# Fitting a nanobody to a YdhG-like protein

Let's begin with a glutamate. It sits on a helix of our target, a YdhG-like domain-containing protein from an unclassified Marinomonas, and the starting nanobody meets it with both charged and greasy side chains. Every structure and binding effect you will see here is computed, and none is measured.

Here is the target: MQALTSSLMLQDYLEKLPIHVKDDFEEIVSLMSLIAPDATLSLKSGMPLFEIDHEGLFGLAARSGYLSLYIPDSELLSHFEERLQPAQMGSDCFHFENLDKMNLNVIAELLSRVKSDLVHKIQHKKIDLH

And here is the starting nanobody: EVQLQESGGGLVQAGGSLRLSCAASGSIIRKSENGWYRQAPGKQREVVAVILIRGRTLYVDSVKGRFTISRDNAKNTVYLQMNSLKPEDTAVYYCNVNDLSRGFRNEWGKGTLVTVSS

Modelled complex:
Amino acid sequence: MQALTSSLMLQDYLEKLPIHVKDDFEEIVSLMSLIAPDATLSLKSGMPLFEIDHEGLFGLAARSGYLSLYIPDSELLSHFEERLQPAQMGSDCFHFENLDKMNLNVIAELLSRVKSDLVHKIQHKKIDLH
Amino acid sequence: EVQLQESGGGLVQAGGSLRLSCAASGSIIRKSENGWYRQAPGKQREVVAVILIRGRTLYVDSVKGRFTISRDNAKNTVYLQMNSLKPEDTAVYYCNVNDLSRGFRNEWGKGTLVTVSS
Repeated sequence: MQALTSSLMLQDYLEKLPIHVKDDFEEIVSLMSLIAPDATLSLKSGMPLFEIDHEGLFGLAARSGYLSLYIPDSELLSHFEERLQPAQMGSDCFHFENLDKMNLNVIAELLSRVKSDLVHKIQHKKIDLH
Repeated sequence: EVQLQESGGGLVQAGGSLRLSCAASGSIIRKSENGWYRQAPGKQREVVAVILIRGRTLYVDSVKGRFTISRDNAKNTVYLQMNSLKPEDTAVYYCNVNDLSRGFRNEWGKGTLVTVSS
């Protein structure tokens, strides 16, 4: 029941993407999916969110004129601040209007680090419980 | 439903080259992006190279300058040219198709073994 409802909500979100950010949105979410192919994609907190073992990995929100990329690990994100220029930085996200102005290699490095750190955290947690 | 078949793996000496191919069959995917992944024994599967829908390519640092991902849309086939192979490149290599038209659904090949001897 819940999985079907989440899938329908995600489909609806994707169908309603603002046209001027749609191509950039699709490219980033596809990059996210390729970096974390075993992660689950669903609509959570009003945006598409990737998760591993129910832990948030990263998410992408489409706005009217820009994209917001969310990274729950705000400390890791802060280390990328200068390299993410010209993005506007938040505490757990960054915003950009045009992917062509961004360094896609830096974004891919950030996403890979986020995935690696989360997988390590999850495996460490499982060892502690045994 | 898309079916993926890797080929081109095998045994090669360090410094050698191999070209992997991933042919897609079955349902036609109108909008997709592709990746190559590898899994060494006892390790997690890792991304090696991706080619995005607009043609941008990205590589993990350990293969930059040695590997090249490419796509032939007419043949519905993705390639990984692997040059200057090292023993640490030994792994089962998997191709992946990310289907944007089906909610970014990932489809996986069965894998092809690459063994690089010293």

Residues are numbered sequentially along each chain, without an antibody scheme. Our glutamate is the target's Glu27, part of an acidic patch with Asp24, Glu26 and Asp100. Further along its helix come Ser30, Ser33 and Leu34, then Pro37 in a loop.

Each step makes one edit to the parent sequence, the best nanobody so far, and is compared with it.

## CDR3 and CDR1 along the helix

We start in CDR3 with F104N, and predicted binding is essentially unchanged. The phenylalanine lies against target Leu14, Glu26, Val29 and Ser30, its backbone hydrogen-bonded to Ser33. Asparagine also bonds to target Ser33 and touches Leu41, which may offset the lost packing. We keep phenylalanine.

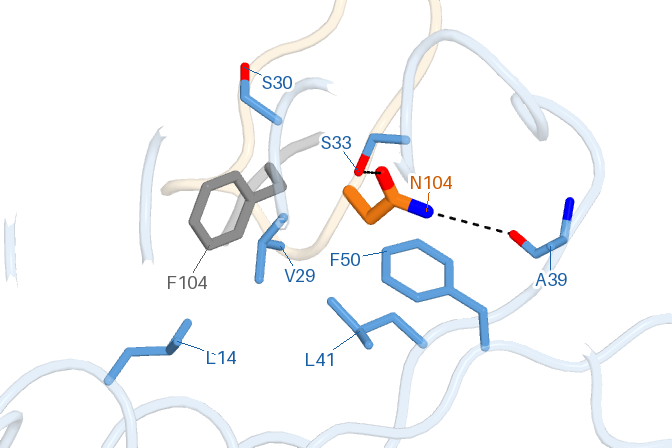
F104N near target Leu14, Val29, Ser33 and Leu41, with the old side chain gray, the new one orange and target residues blue. The close-ups each come from a single predicted structure, whose polar contacts are dashed; some don't hold up in repeat predictions, and the text doesn't count them.

Next is G35S in CDR1, which ranks far worse. The glycine only grazes target Leu34, and with serine the nanobody cannot be placed reliably. There may simply be no room for a side chain.

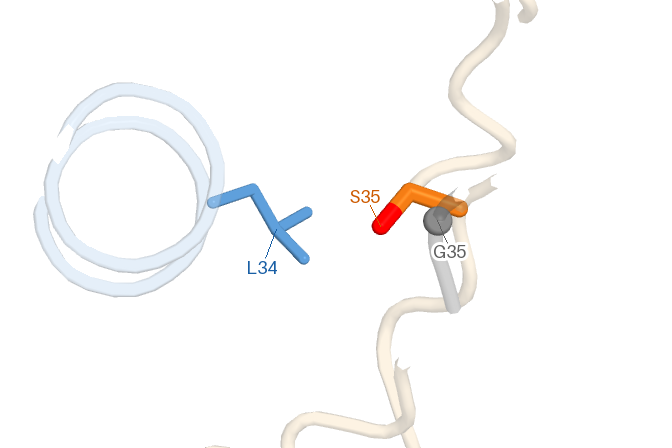
G35S beside target Leu34.

## Around the acidic patch

In CDR2, R54Q gives a poorer predicted binder. The arginine forms salt bridges with target Asp24 and Glu27, which neutral glutamine cannot do. Lost charge is a likely cause, though we have no dependable model of the new complex.

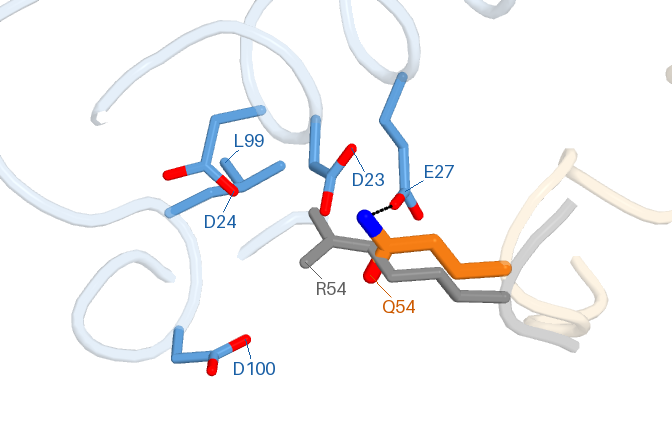
R54Q near target Asp23, Asp24 and Glu27.

S32T, back in CDR1, is predicted to be harmless. Neither serine nor threonine touches the target steadily, and the small shifts elsewhere bring no net gain. The parent sequence stays.

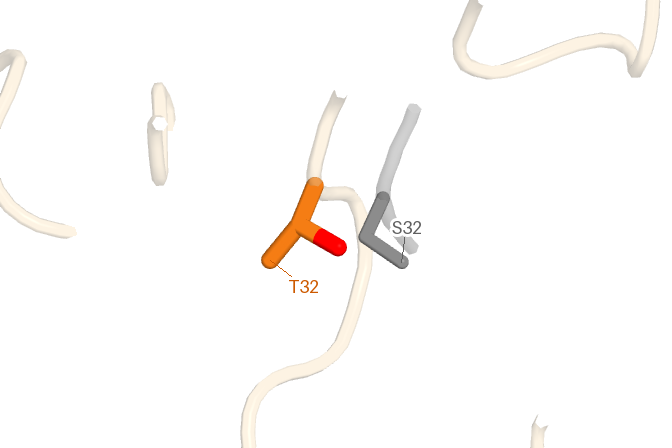
S32T, with no target residue close enough to draw.

With L52H in CDR2, predicted binding is greatly reduced. Leucine rests against target Glu27, while the histidine variant finds no convincing position. A flat, polar ring may fit badly where a branched hydrocarbon sits.

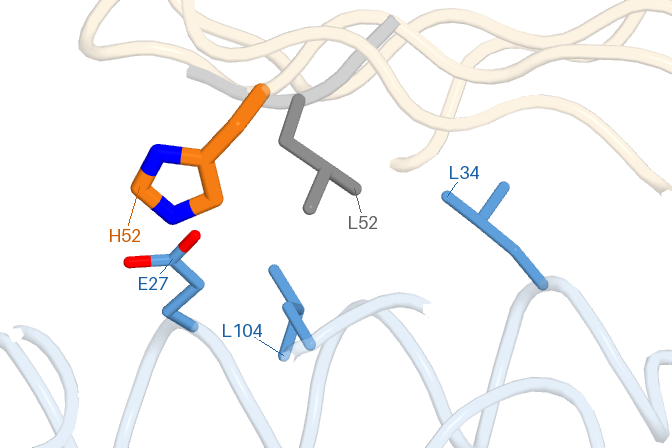
L52H among target Glu27, Leu34 and Leu104.

What about L52R? It too ranks far worse. You might expect arginine to pair with target Glu27, but no clear arrangement emerges. Opposite charge apparently cannot make up for losing leucine's fit.

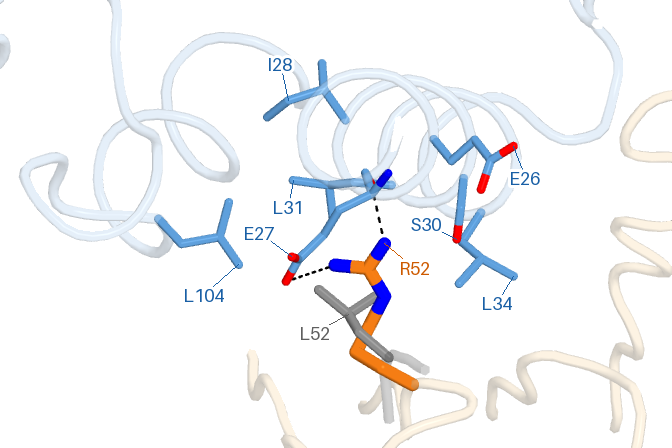
L52R near target Glu27, Ser30, Leu31 and Leu104.

Further along CDR2, R56M is predicted to be very harmful. This arginine makes salt bridges to target Glu27 and Asp100 while lying against Leu99 and Leu104. Methionine offers a greasy chain without the polar tip, which may be why the modelled complex becomes uncertain.

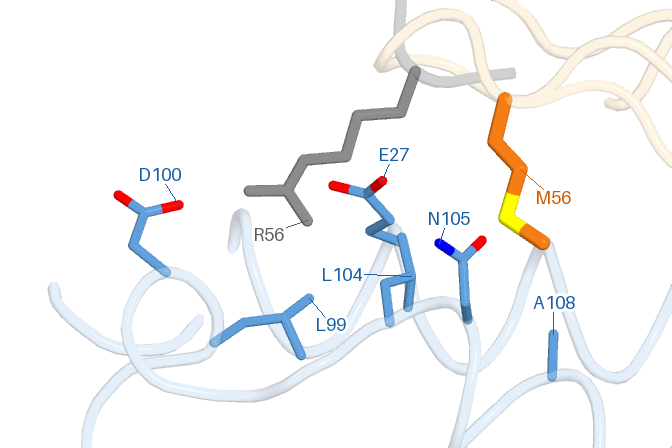
R56M near target Glu27, Leu99, Asp100 and Leu104.

Now take R54H, which ranks worse. Histidine is shorter than arginine and mostly uncharged, so it probably cannot replace the salt bridges to target Asp24 and Glu27. Its placement is too doubtful to check.

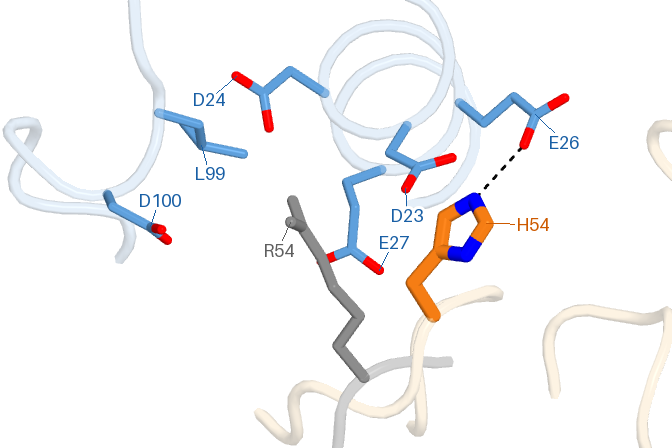
R54H facing target Asp23, Asp24 and Glu27.

R54Y also reduces predicted binding, again without a trustworthy structure. Tyrosine has bulk and can hydrogen-bond, yet it fares like glutamine and histidine. Together they suggest that this position needs arginine's positive charge, its reach, or both. Our parent sequence is still the starting nanobody.

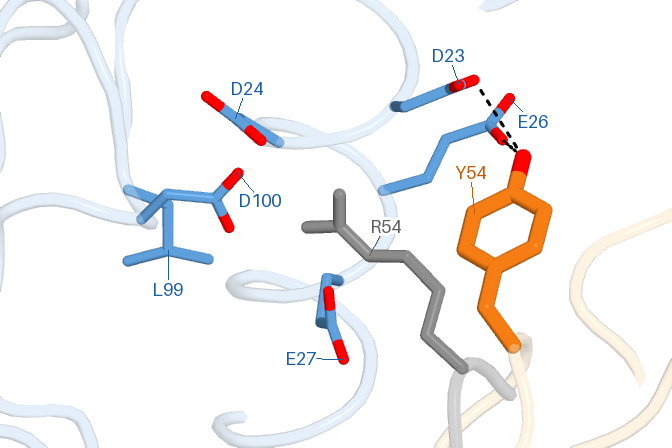
R54Y near target Asp24, Glu26 and Glu27.

## The uncharged helix surfaces

L58W, at the end of CDR2, gives a far better predicted binder. Leucine touches target Leu31, Leu104 and Asn105. Tryptophan keeps the contact with Asn105 and shifts along that target helix to Ala108 and Ser112. Its broad ring plausibly covers surface that leucine cannot reach. We carry L58W forward.

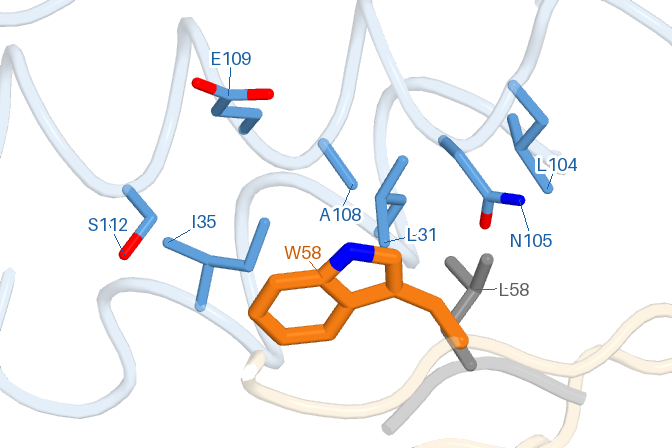
L58W among target Leu31, Leu104, Asn105, Ala108 and Ser112.

With N98L in CDR3, predicted binding is improved. Asparagine hydrogen-bonds to target Ser30 and Ser33 and touches Leu34, whereas leucine packs against those same residues without the bonds. Despite its serines, this stretch seems to prefer a hydrocarbon cover. N98L joins the parent sequence.

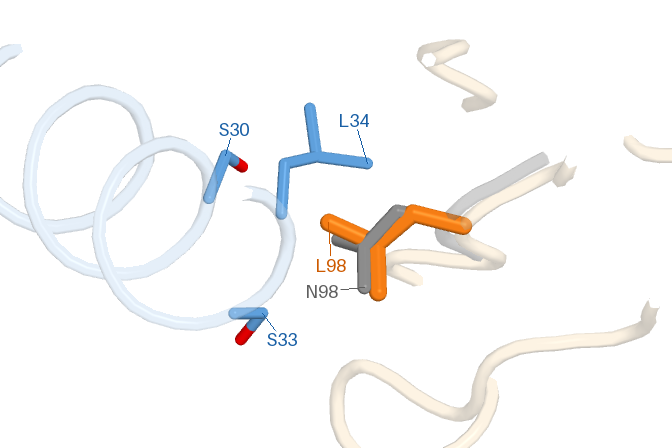
N98L against target Ser30, Ser33 and Leu34.

In CDR1, E33A is predicted to be helpful. Glutamate's hydrogen bond to target Ser30 disappears, and alanine scarcely reaches the target. Meanwhile, binder Ile53 and Arg54 gain backbone hydrogen bonds to target Glu27. Removing a sizeable negative side chain near an acidic surface may let CDR2 settle more closely. We keep this edit too.

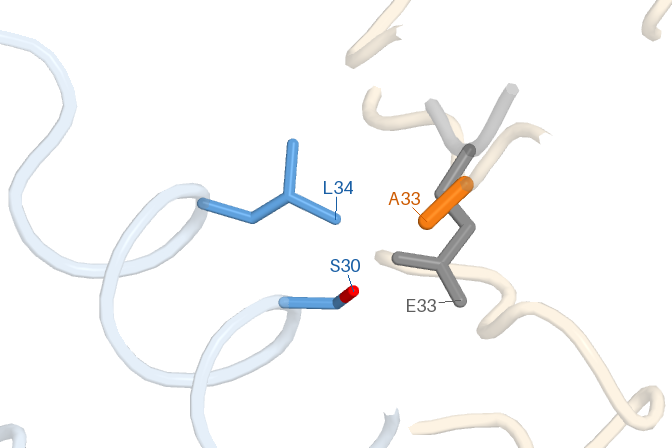
E33A beside target Ser30 and Leu34.

Then comes L98K, which ranks about the same. Lysine loses leucine's contact with target Ser30 but retains Ser33 and Leu34, and it reaches Pro37, bonding to its backbone. Its long carbon chain may stand in for leucine. The parent sequence keeps Leu98.

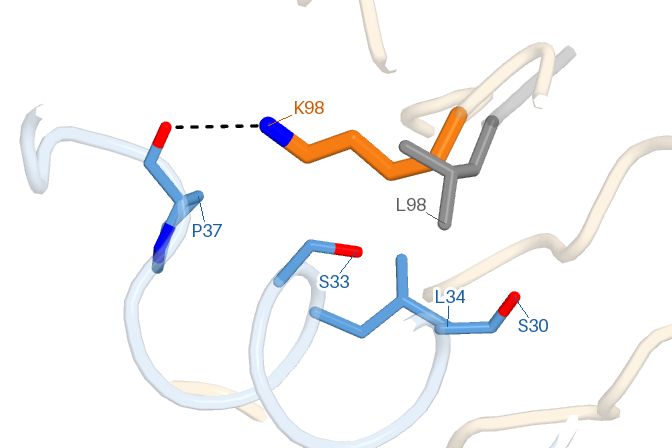
L98K along target Ser30, Ser33, Leu34 and Pro37.

## CDR2 and the base of CDR3

L52E is a poorer predicted binder. By now the leucine touches target Glu27, Ser30 and Leu31. Glutamate keeps some of that packing and bonds to the backbone of target Leu31, but it puts negative charge beside Glu27. Binder Ile53 and Arg54 also lose their backbone bonds to that residue, consistent with repulsion disturbing the loop.

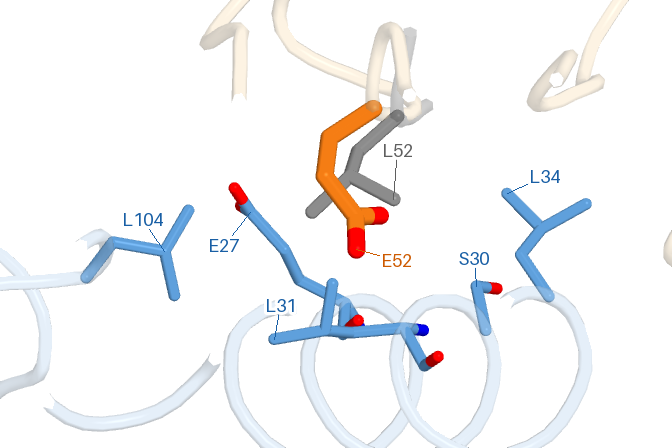
L52E near target Glu27, Ser30 and Leu31.

With R56Y, predicted binding is about unchanged. Arginine's salt bridges to target Glu27 and Asp100 give way to packing and hydrogen bonds at target Leu104 and Asn105. Tyrosine may supply polar contacts that methionine cannot, although those edits are made on different parent sequences. Arginine stays.

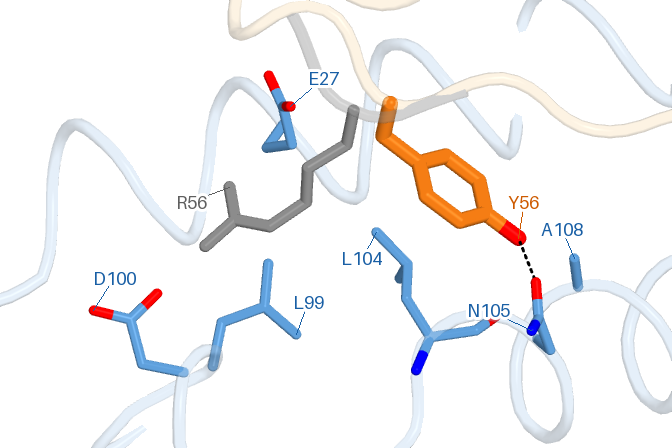
R56Y near target Glu27, Asp100, Leu104 and Asn105.

At the base of CDR3, N96R is predicted to be harmless. Asparagine only brushes target Leu34, while the longer arginine rests on target Pro37. That contact brings no clear advantage, so the edit is not carried forward.

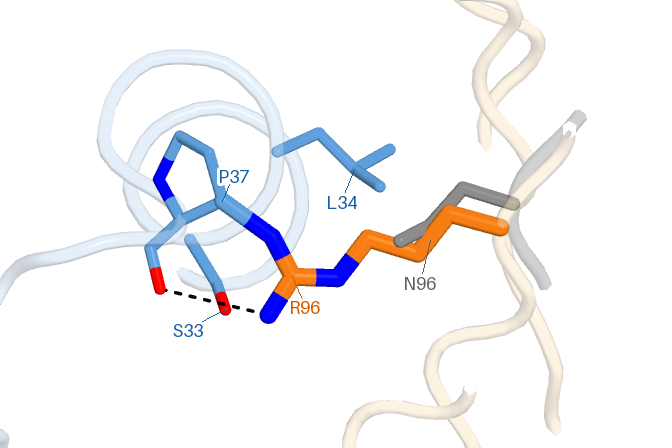
N96R beside target Ser33, Leu34 and Pro37.

Now consider the reversal W58L, which ranks about the same. Tryptophan here touches target Ile35, Asn105 and Ala108, and leucine returns to Leu31, Leu104 and Asn105. The contacts don't explain why undoing a large gain costs so little. Perhaps N98L and E33A leave the interface less dependent on the ring. The parent sequence retains Trp58.

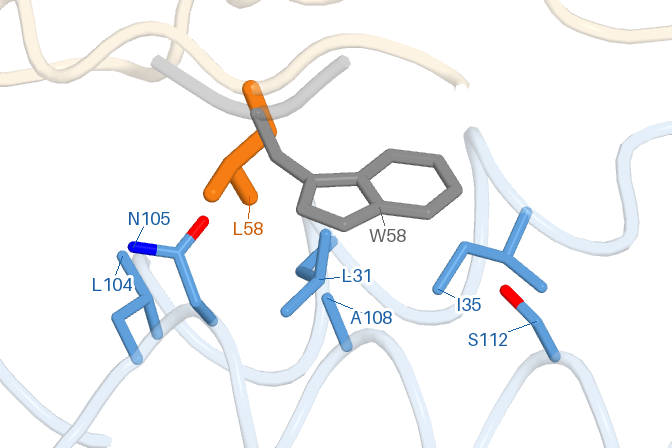
W58L among target Leu31, Ile35, Leu104, Asn105 and Ala108.

With L52F, predicted binding is sharply reduced. Phenylalanine keeps leucine's partners and adds target Leu104. However, binder Lys31 loses its salt bridge to target Glu26, and binder Ile53 loses its contact there and its bond to target Glu27. The ring may wedge its neighbors away. Since histidine and arginine also cost more than glutamate, bulk and shape seem to matter more here than charge.

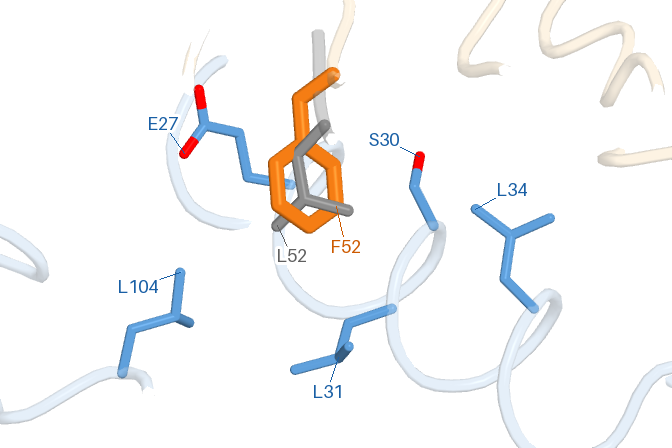
L52F near target Glu27, Ser30, Leu31 and Leu104.

## The whole interface

The best design overall is E33A+L58W+N98L. It is a far better predicted binder than the starting nanobody, and its interface is modelled with confidence.

Here is its sequence: EVQLQESGGGLVQAGGSLRLSCAASGSIIRKSANGWYRQAPGKQREVVAVILIRGRTWYVDSVKGRFTISRDNAKNTVYLQMNSLKPEDTAVYYCNVLDLSRGFRNEWGKGTLVTVSS

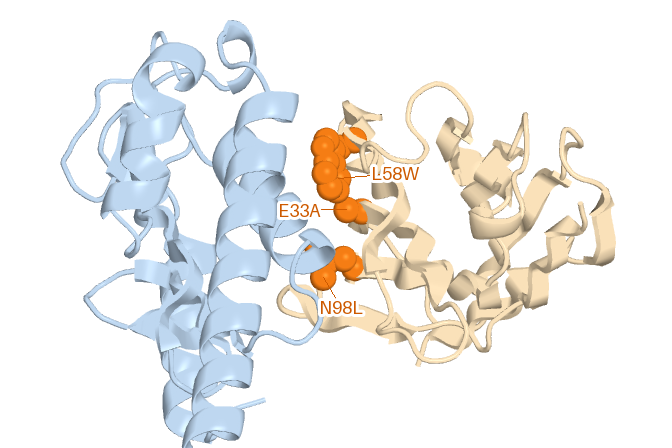
The final complex, with the target pale blue, the binder pale orange and the side chains changed by E33A+L58W+N98L as orange spheres.

So what does this target want from a binder? At its acidic patch, the predictions favor a CDR2 with leucine at 52, arginine at 54, and a large, hydrogen-bonding side chain at 56, either arginine or, in the later design, tyrosine.

Over the uncharged surfaces, they favor hydrocarbon contact from leucine or lysine at binder position 98, with a small alanine at 33. Tryptophan at 58 helps the starting design greatly, though leucine does about as well once the other edits are present. Binder positions 32, 96 and 104 each tolerate the one alternative tried.

Finally, the predictions argue against serine in place of binder Gly35, neutral replacements for Arg54, methionine at 56, and rings or charges at 52. Right beside the target's Glu27, they prefer a leucine to every alternative tried.